# Side-chain replacements in a minibinder against RadC

The target is the DNA repair protein RadC from Sphingopyxis indica.

Target sequence: MTKVDQIDEDAALARPDGFTPLSAEDEFARLLLRPHFAVTCETLVLAGFDAIERLTAVQPIEATGADRCRIAPHRWRAVLTAGTQHVLIAHNHPSGEARPSRADLDFTRKAADFLANLGIDLIDHLIFVDTGHFSFRRAGLL

Starting binder: MSREESEVLDRLFELLYRIYFGDEDEEFDLEEDFNLEELSDEQLAFLEEFIEILLRRMKRKDSRPYRIIRRLLRAVRRKRREREAQ

Backbone model:
């Protein structure tokens, strides 16, 4: 059993699989990431880190419609040219649903493959809602 | 980085984007996609050096992305040799 959502007896009393409630968010999520998501539309943030986990770049990207997970090449280049060895992706769901969509799953797999072939680790993908955030890594999806 | 070098890198990143995020069955005409005939000798040299670094960093050496980028390297090297024979 590698995914938390496969443990179901008391799941209604437990946190959703991969979910961190707002009150338990760390300072990075609360202070650096969450402020980007105080809007009514989907917004995406790429964050780059060097080998010792220092922040090298932050790229907020307004994503809309059916192509909301499509990131223009120059945005990737902006994150990847600053000594970056690790990347984190974050975006929000204005609907309040923290679970990833199929498009989120497909995008995350492609992004992880793209980065891995460049020798760069996709450390997580976080989905923000008003009540907290979902982590692909914690859910075993990454 | 010069403006001319940046333009070549933008083309390369657009190719990478199409390889990873586009149609997995897409075929590429690498000489046309990069317009190699129109690149200066300095741009070709820069592109060759950058592709060599990229290929060294890529971990899956028998993958479709690797094969496409290696084809680009060979096209660039051929173009450079042709110009030097002039």

All structures and binding outcomes here are computed, and none has been measured.

## Around the target's Asp113, Asn117 and Leu118

The first mutant, R60N, is predicted to bind about as well as the starting design, which stays the reference for comparison. The binder's loop residue Arg60 forms a salt bridge with the target's Asp113, while the shorter, neutral asparagine keeps no steady contact. The binder's Arg57 meanwhile settles against the target's Gly119. The salt bridge appears dispensable.

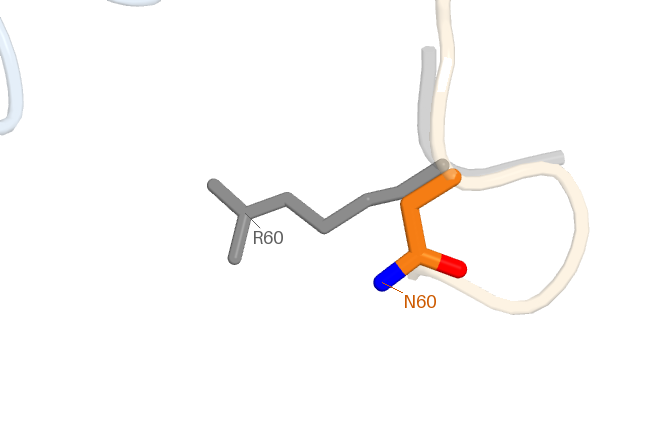
R60N with the old binder overlaid on the new pose and no target residue near enough to draw; close-ups show old side chains gray, new ones orange and target residues blue. These views use one predicted model apiece and draw its polar contacts as dashes; some don't hold up in repeat predictions, and the text doesn't count them.

L54I is predicted to bind far better and becomes the reference. In the binder's helix 3, Leu54 only grazes the target's Leu118. Ile54 rests against the target's Asn117, and the binder's Leu16 gains contact with Leu118. Isoleucine branches closer to the backbone than leucine, so the gain may come from seating the neighbouring helices differently against this nonpolar spot.

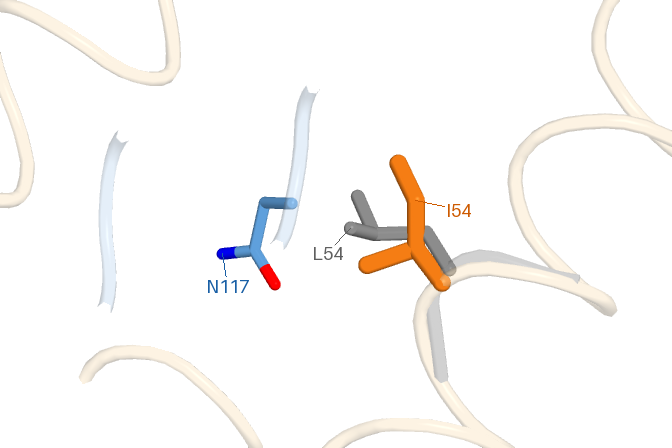
L54I beside the target's Asn117, with the old binder overlaid on the new pose.

With L16V, the binder comes out far behind in the prediction. Leu16, in helix 1, covers the target's Phe114, Asn117 and Leu118, but the mutant has no reliable pose. Valine is also hydrophobic, so leucine's particular length and shape probably matter here.

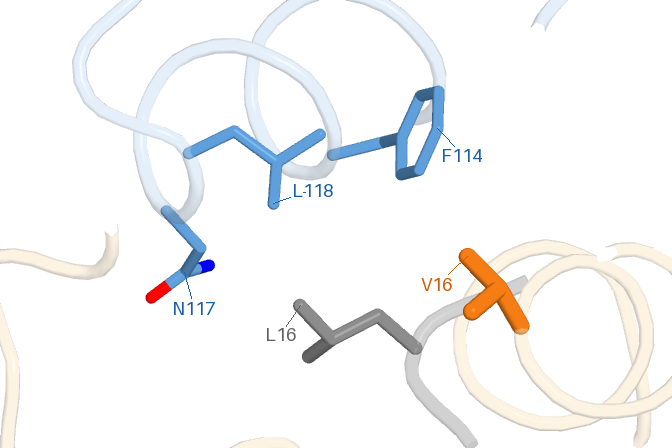
L16V with the target's Phe114, Asn117 and Leu118.

## Helix 1 and the loop after helix 3

The mutant combining Y17Q, Y20V, R57N and M58S comes out far ahead in the prediction, and all four replacements carry forward. On the binder, Gln17 keeps the tyrosine's hydrogen bond to the backbone of the target's Ile71, adds one to Trp76 and reaches Phe114. Val20 gives up a hydrogen bond to the target's Asn117 and lies against Lys110 and Phe114. Ser58 meets Asn117 more fully than methionine does, while position 57 stays peripheral.

The pose also shifts, bringing the binder's Ser6 and Leu9 onto the target's Arg77 and costing Glu14 its salt bridge there. Smaller side chains may let the helix settle more snugly, but no single replacement can take the credit.

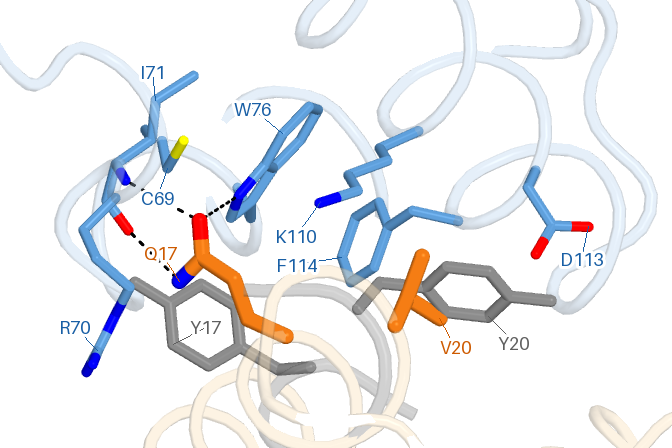
Y17Q and Y20V with target residues including Ile71, Trp76, Lys110 and Phe114.

Together, S6M, F34Q, L47A and S58N come out level with the reference in the prediction and are not kept. The binder's Met6 lies on the target's Arg77 as serine does, and binder positions 34 and 47 stay off the interface. Asn58 adds hydrogen bonds to the target's Asn117, including its backbone, but the binder's Arg60 loses touch with that residue. Extra hydrogen bonds need not give a net gain.

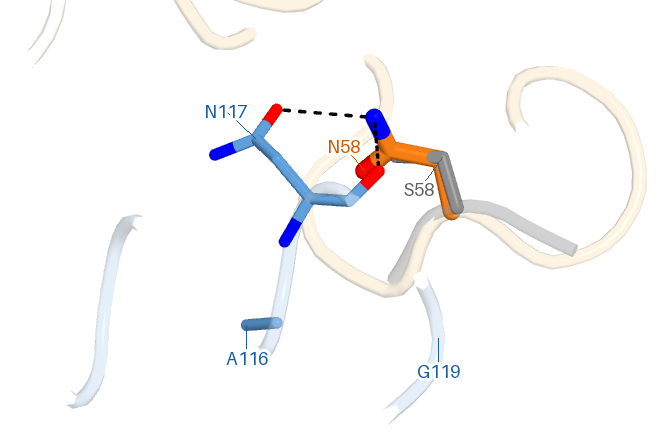
S58N with the target's Ala116, Asn117 and Gly119.

A mutant carrying V20L, I54V, S58V and S63L is predicted to bind far worse, and no dependable pose emerges. In the reference, the binder's Val20 sits on the target's Lys110 and Phe114, Ile54 on Leu118, and both serines meet Asn117, Ser63 through a hydrogen bond. Nonpolar side chains cannot supply that bond, and leucine may crowd position 20, but these causes cannot be separated.

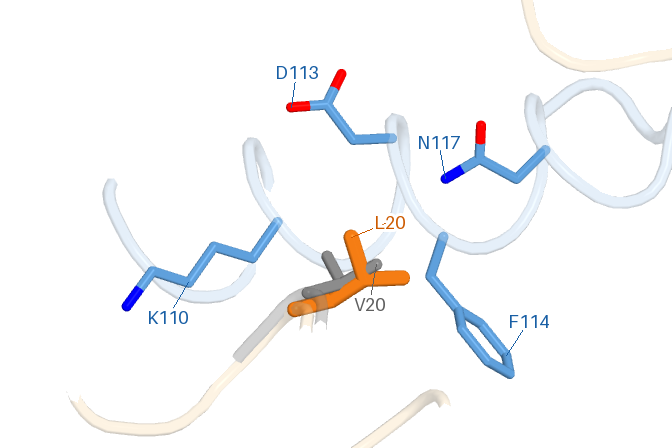
V20L with the target's Lys110, Asp113, Phe114 and Asn117.

The combination of S6P, E14W, R60H and P65L falls behind in the prediction. The binder's Pro6 and Trp14 keep their predecessors' contacts with the target's Arg77 and Pro73. His60 touches the target's Asp113 without a salt bridge, and Leu65, in helix 4, extends from Asn117 to Phe114. However, the binder's Phe13 and Leu16 both lose the target's Leu118, and Phe21 loses Phe114. That thinner hydrophobic packing is a plausible cause.

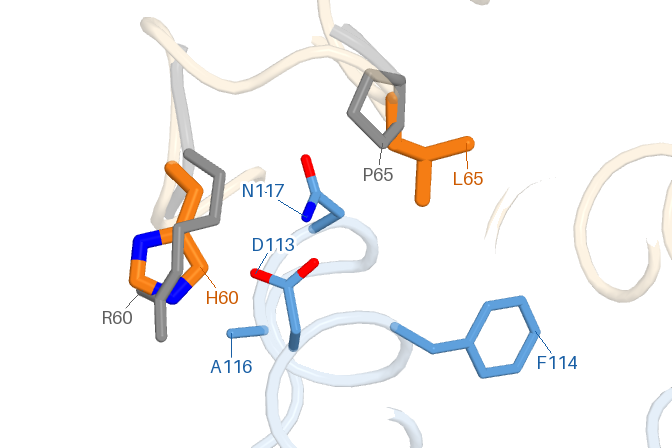
R60H and P65L with the target's Asp113, Phe114, Ala116 and Asn117.

## Helix 1 along the target's Arg77

With S6P, L9P, L16E and R18W, predicted binding is far worse and the binder cannot be placed with confidence. In the reference, its Ser6 and Leu9 lie along the target's Arg77, Leu16 covers Phe114 and Leu118, and Arg18 has no lasting contact. Prolines interrupt a helix's backbone hydrogen bonds, and glutamate puts a charge against a greasy patch. Either could be responsible.

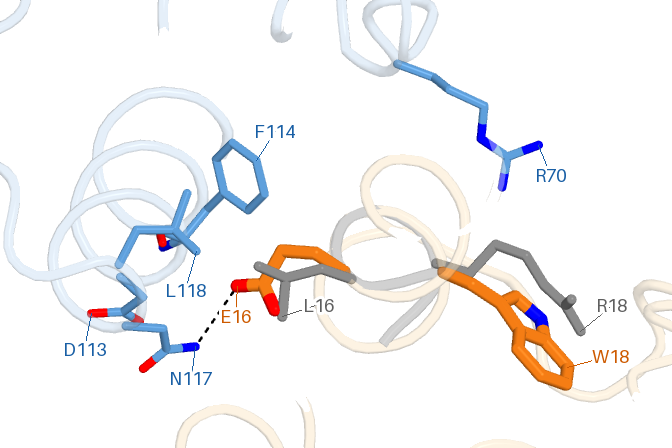
L16E and R18W with target residues including Arg70, Phe114 and Leu118.

On its own, S6M leaves predicted binding essentially unchanged, so serine stays. Both side chains rest on the target's Arg77, and methionine's extra length finds no new partner.

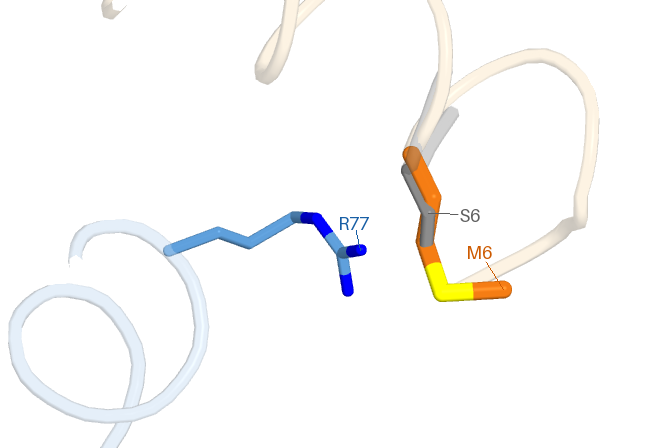
S6M beside the target's Arg77.

The set M1K, L9A, F13P and E14K lands far behind in the prediction, without a trustworthy pose. These binder positions normally touch the target's Thr81 (Met1), Arg77 (Leu9), Pro73 (Glu14) and a largely hydrophobic patch of Trp76, Arg77, Leu80 and Leu118 (Phe13). A mid-helix proline is one suspect, and new positive charge near the target's arginines is another.

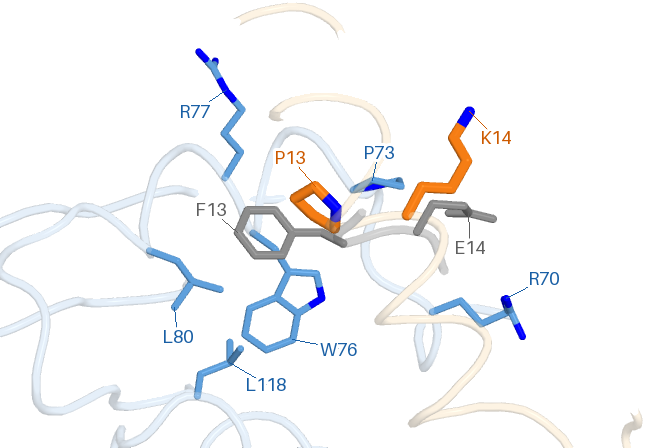
F13P and E14K with target residues including Arg70, Pro73, Trp76 and Arg77.

M1W, D10L, F13W and S63Y together are predicted to bind far worse, with no convincing placement on the target. Leucine cannot make the salt bridge between the binder's Asp10 and the target's Arg77. Bulkier side chains also replace the binder's Met1 at Thr81, Phe13 at the Trp76 patch and Ser63 at Asn117. Lost charge pairing and crowding are both possible explanations.

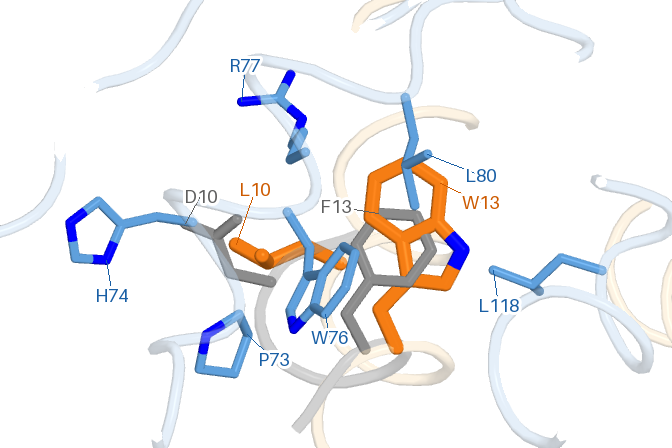
F13W and D10L with target residues including His74, Trp76, Arg77 and Leu80.

F13V ties with the reference in the prediction and is set aside. The binder's Val13 touches the target's Pro73 and Trp76, giving up Arg77, Leu80 and Leu118, and the binder's Met1 leaves Thr81. The contacts do not explain why this costs so little, but a ring is apparently not essential.

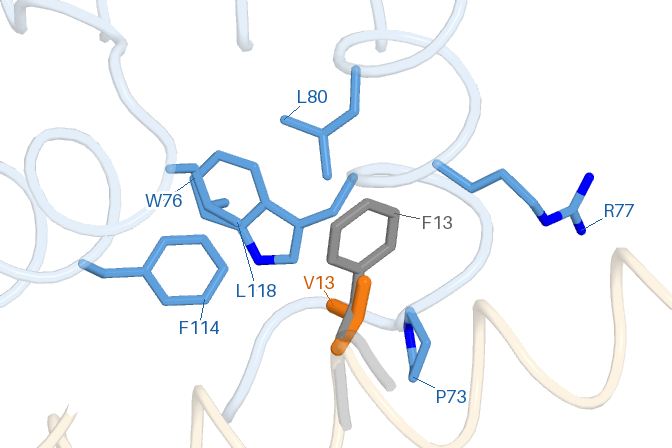
F13V with target residues including Pro73, Trp76, Leu80 and Leu118.

## Near the target's Asp113 and Pro73

R60Q makes no real difference to predicted binding, and arginine remains. The binder's Gln60 trades the salt bridge for hydrogen bonds to the target's Asp113 and Asn117, while staying against Ala116. As with asparagine earlier, a positive charge seems optional here.

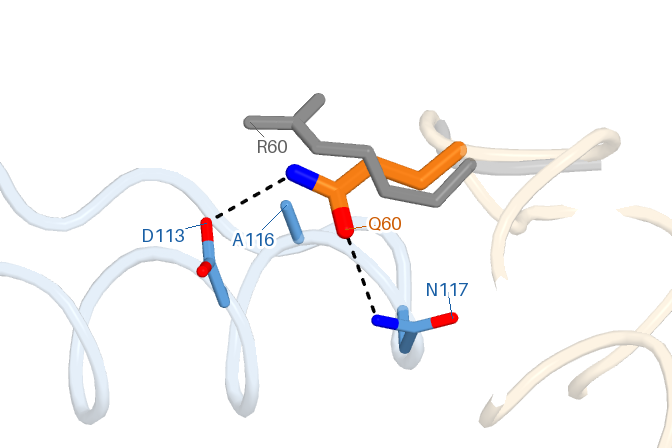
R60Q with the target's Asp113, Ala116 and Asn117.

The F13Y mutant is predicted to bind better and takes over as the reference. The binder's Tyr13 retains the target's Trp76, Arg77, Leu80 and Leu118 and adds Pro73. The binder's Leu16 gains the target's Asn117, while Met1 leaves Thr81 and Asp10 loses its packing against Arg77. No hydrogen bond to the target appears for the new hydroxyl, so the benefit may lie in spanning the whole patch, which neither phenylalanine nor valine quite does.

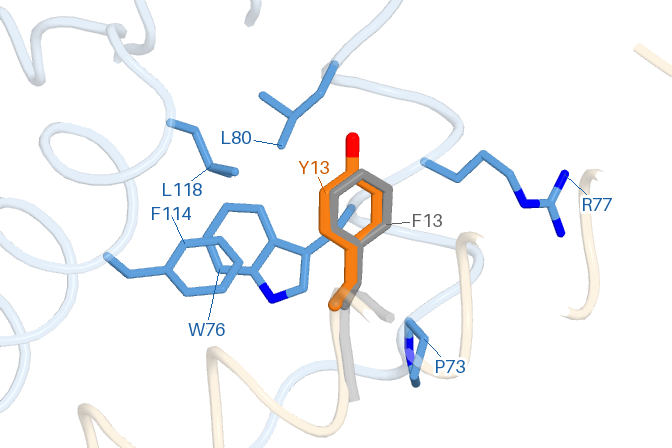
F13Y with target residues including Pro73, Trp76, Arg77 and Leu118.

For E7V, predicted binding stays about the same, and the replacement is not adopted. Neither glutamate nor valine at this helix 1 position holds a contact with the target, which probably explains the indifference.

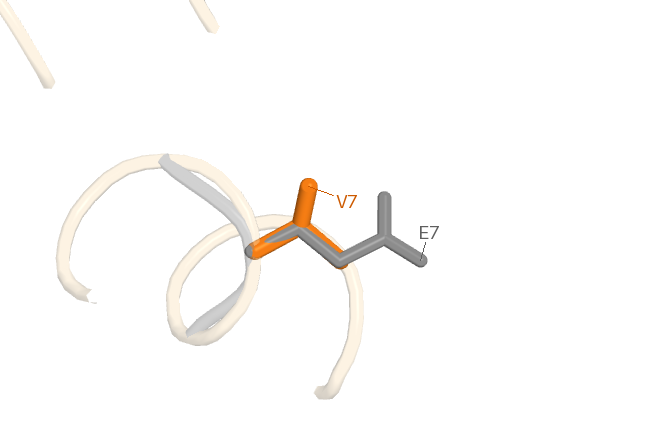
E7V, with no target residue near enough to draw.

## The surface around the target's Phe114

M1Q, F21I, I54H and N57S jointly draw even in the prediction, leaving the reference in place. The binder's Ile21 keeps the target's Cys69 and Lys110 and adds Arg70, but loses Phe107, Ala111 and Phe114. His54 sits on the target's Leu118 as isoleucine does, and binder positions 1 and 57 remain marginal. Elsewhere, the binder's Val20 leaves Phe114, while Tyr13 reaches it and Lys59 meets the target's Asp121. These gains may offset the losses.

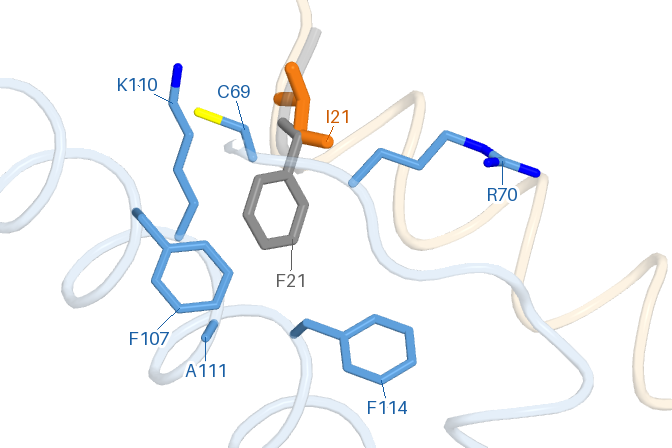
F21I with target residues including Cys69, Phe107, Lys110 and Phe114.

L16Y comes out far behind in the prediction. The binder's Tyr16 touches the same target residues as leucine, Phe114, Asn117 and Leu118, so the contacts alone do not explain the drop. Since the smaller valine also fares badly, this site probably demands a close match in size and shape.

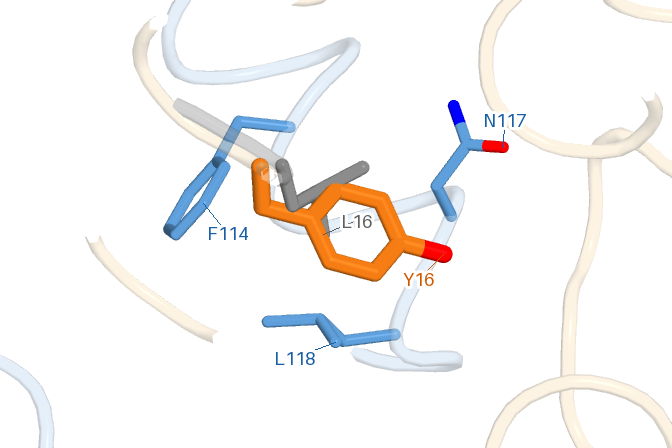
L16Y with the target's Phe114, Asn117 and Leu118.

## What this target wants from a binder

The best design carries L54I, Y17Q, Y20V, R57N, M58S and F13Y. It has a confidently modelled interface and is predicted to bind far better than the start.

Final binder: MSREESEVLDRLYELLQRIVFGDEDEEFDLEEDFNLEELSDEQLAFLEEFIEIILRNSKRKDSRPYRIIRRLLRAVRRKRREREAQ

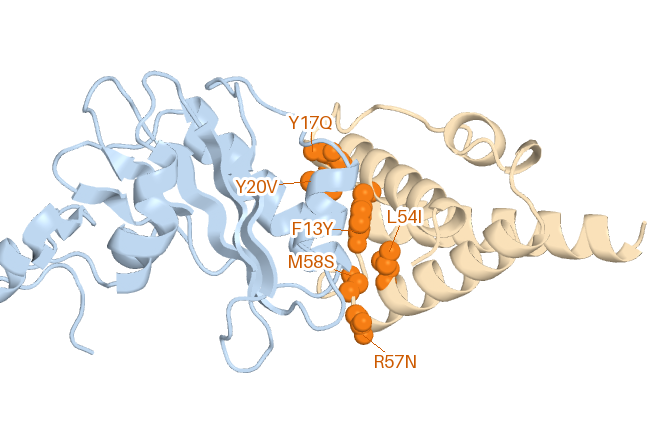
The final complex, with the target pale blue, the binder pale orange and side chains that differ from the start as orange spheres.

The predictions favor an intact helix 1 laid across the target's Trp76, Phe114 and Leu118. Binder position 16 has the clearest requirement, leucine, and position 13 does best with tyrosine. Gln17 supplies hydrogen bonds to the target's Ile71 backbone and Trp76, with a compact Val20 beside it, though these two are supported only as part of a group. The binder's Phe21 covers the target's Phe107 and Phe114, and Asp10 pairs with Arg77.

In helix 3, isoleucine is favored over leucine at position 54, although histidine is tolerated in one combination. In the following loop, the small, polar Ser58 and Ser63 meet the target's Asn117. Binder positions 6, 7 and 60 accept the single replacements tried without predicted gain.

Above all, the predictions argue against shrinking or enlarging Leu16. Less firmly, because the evidence comes from combined replacements, they discourage prolines within helix 1, removing Asp10's charge, and bulky side chains in place of Ser63.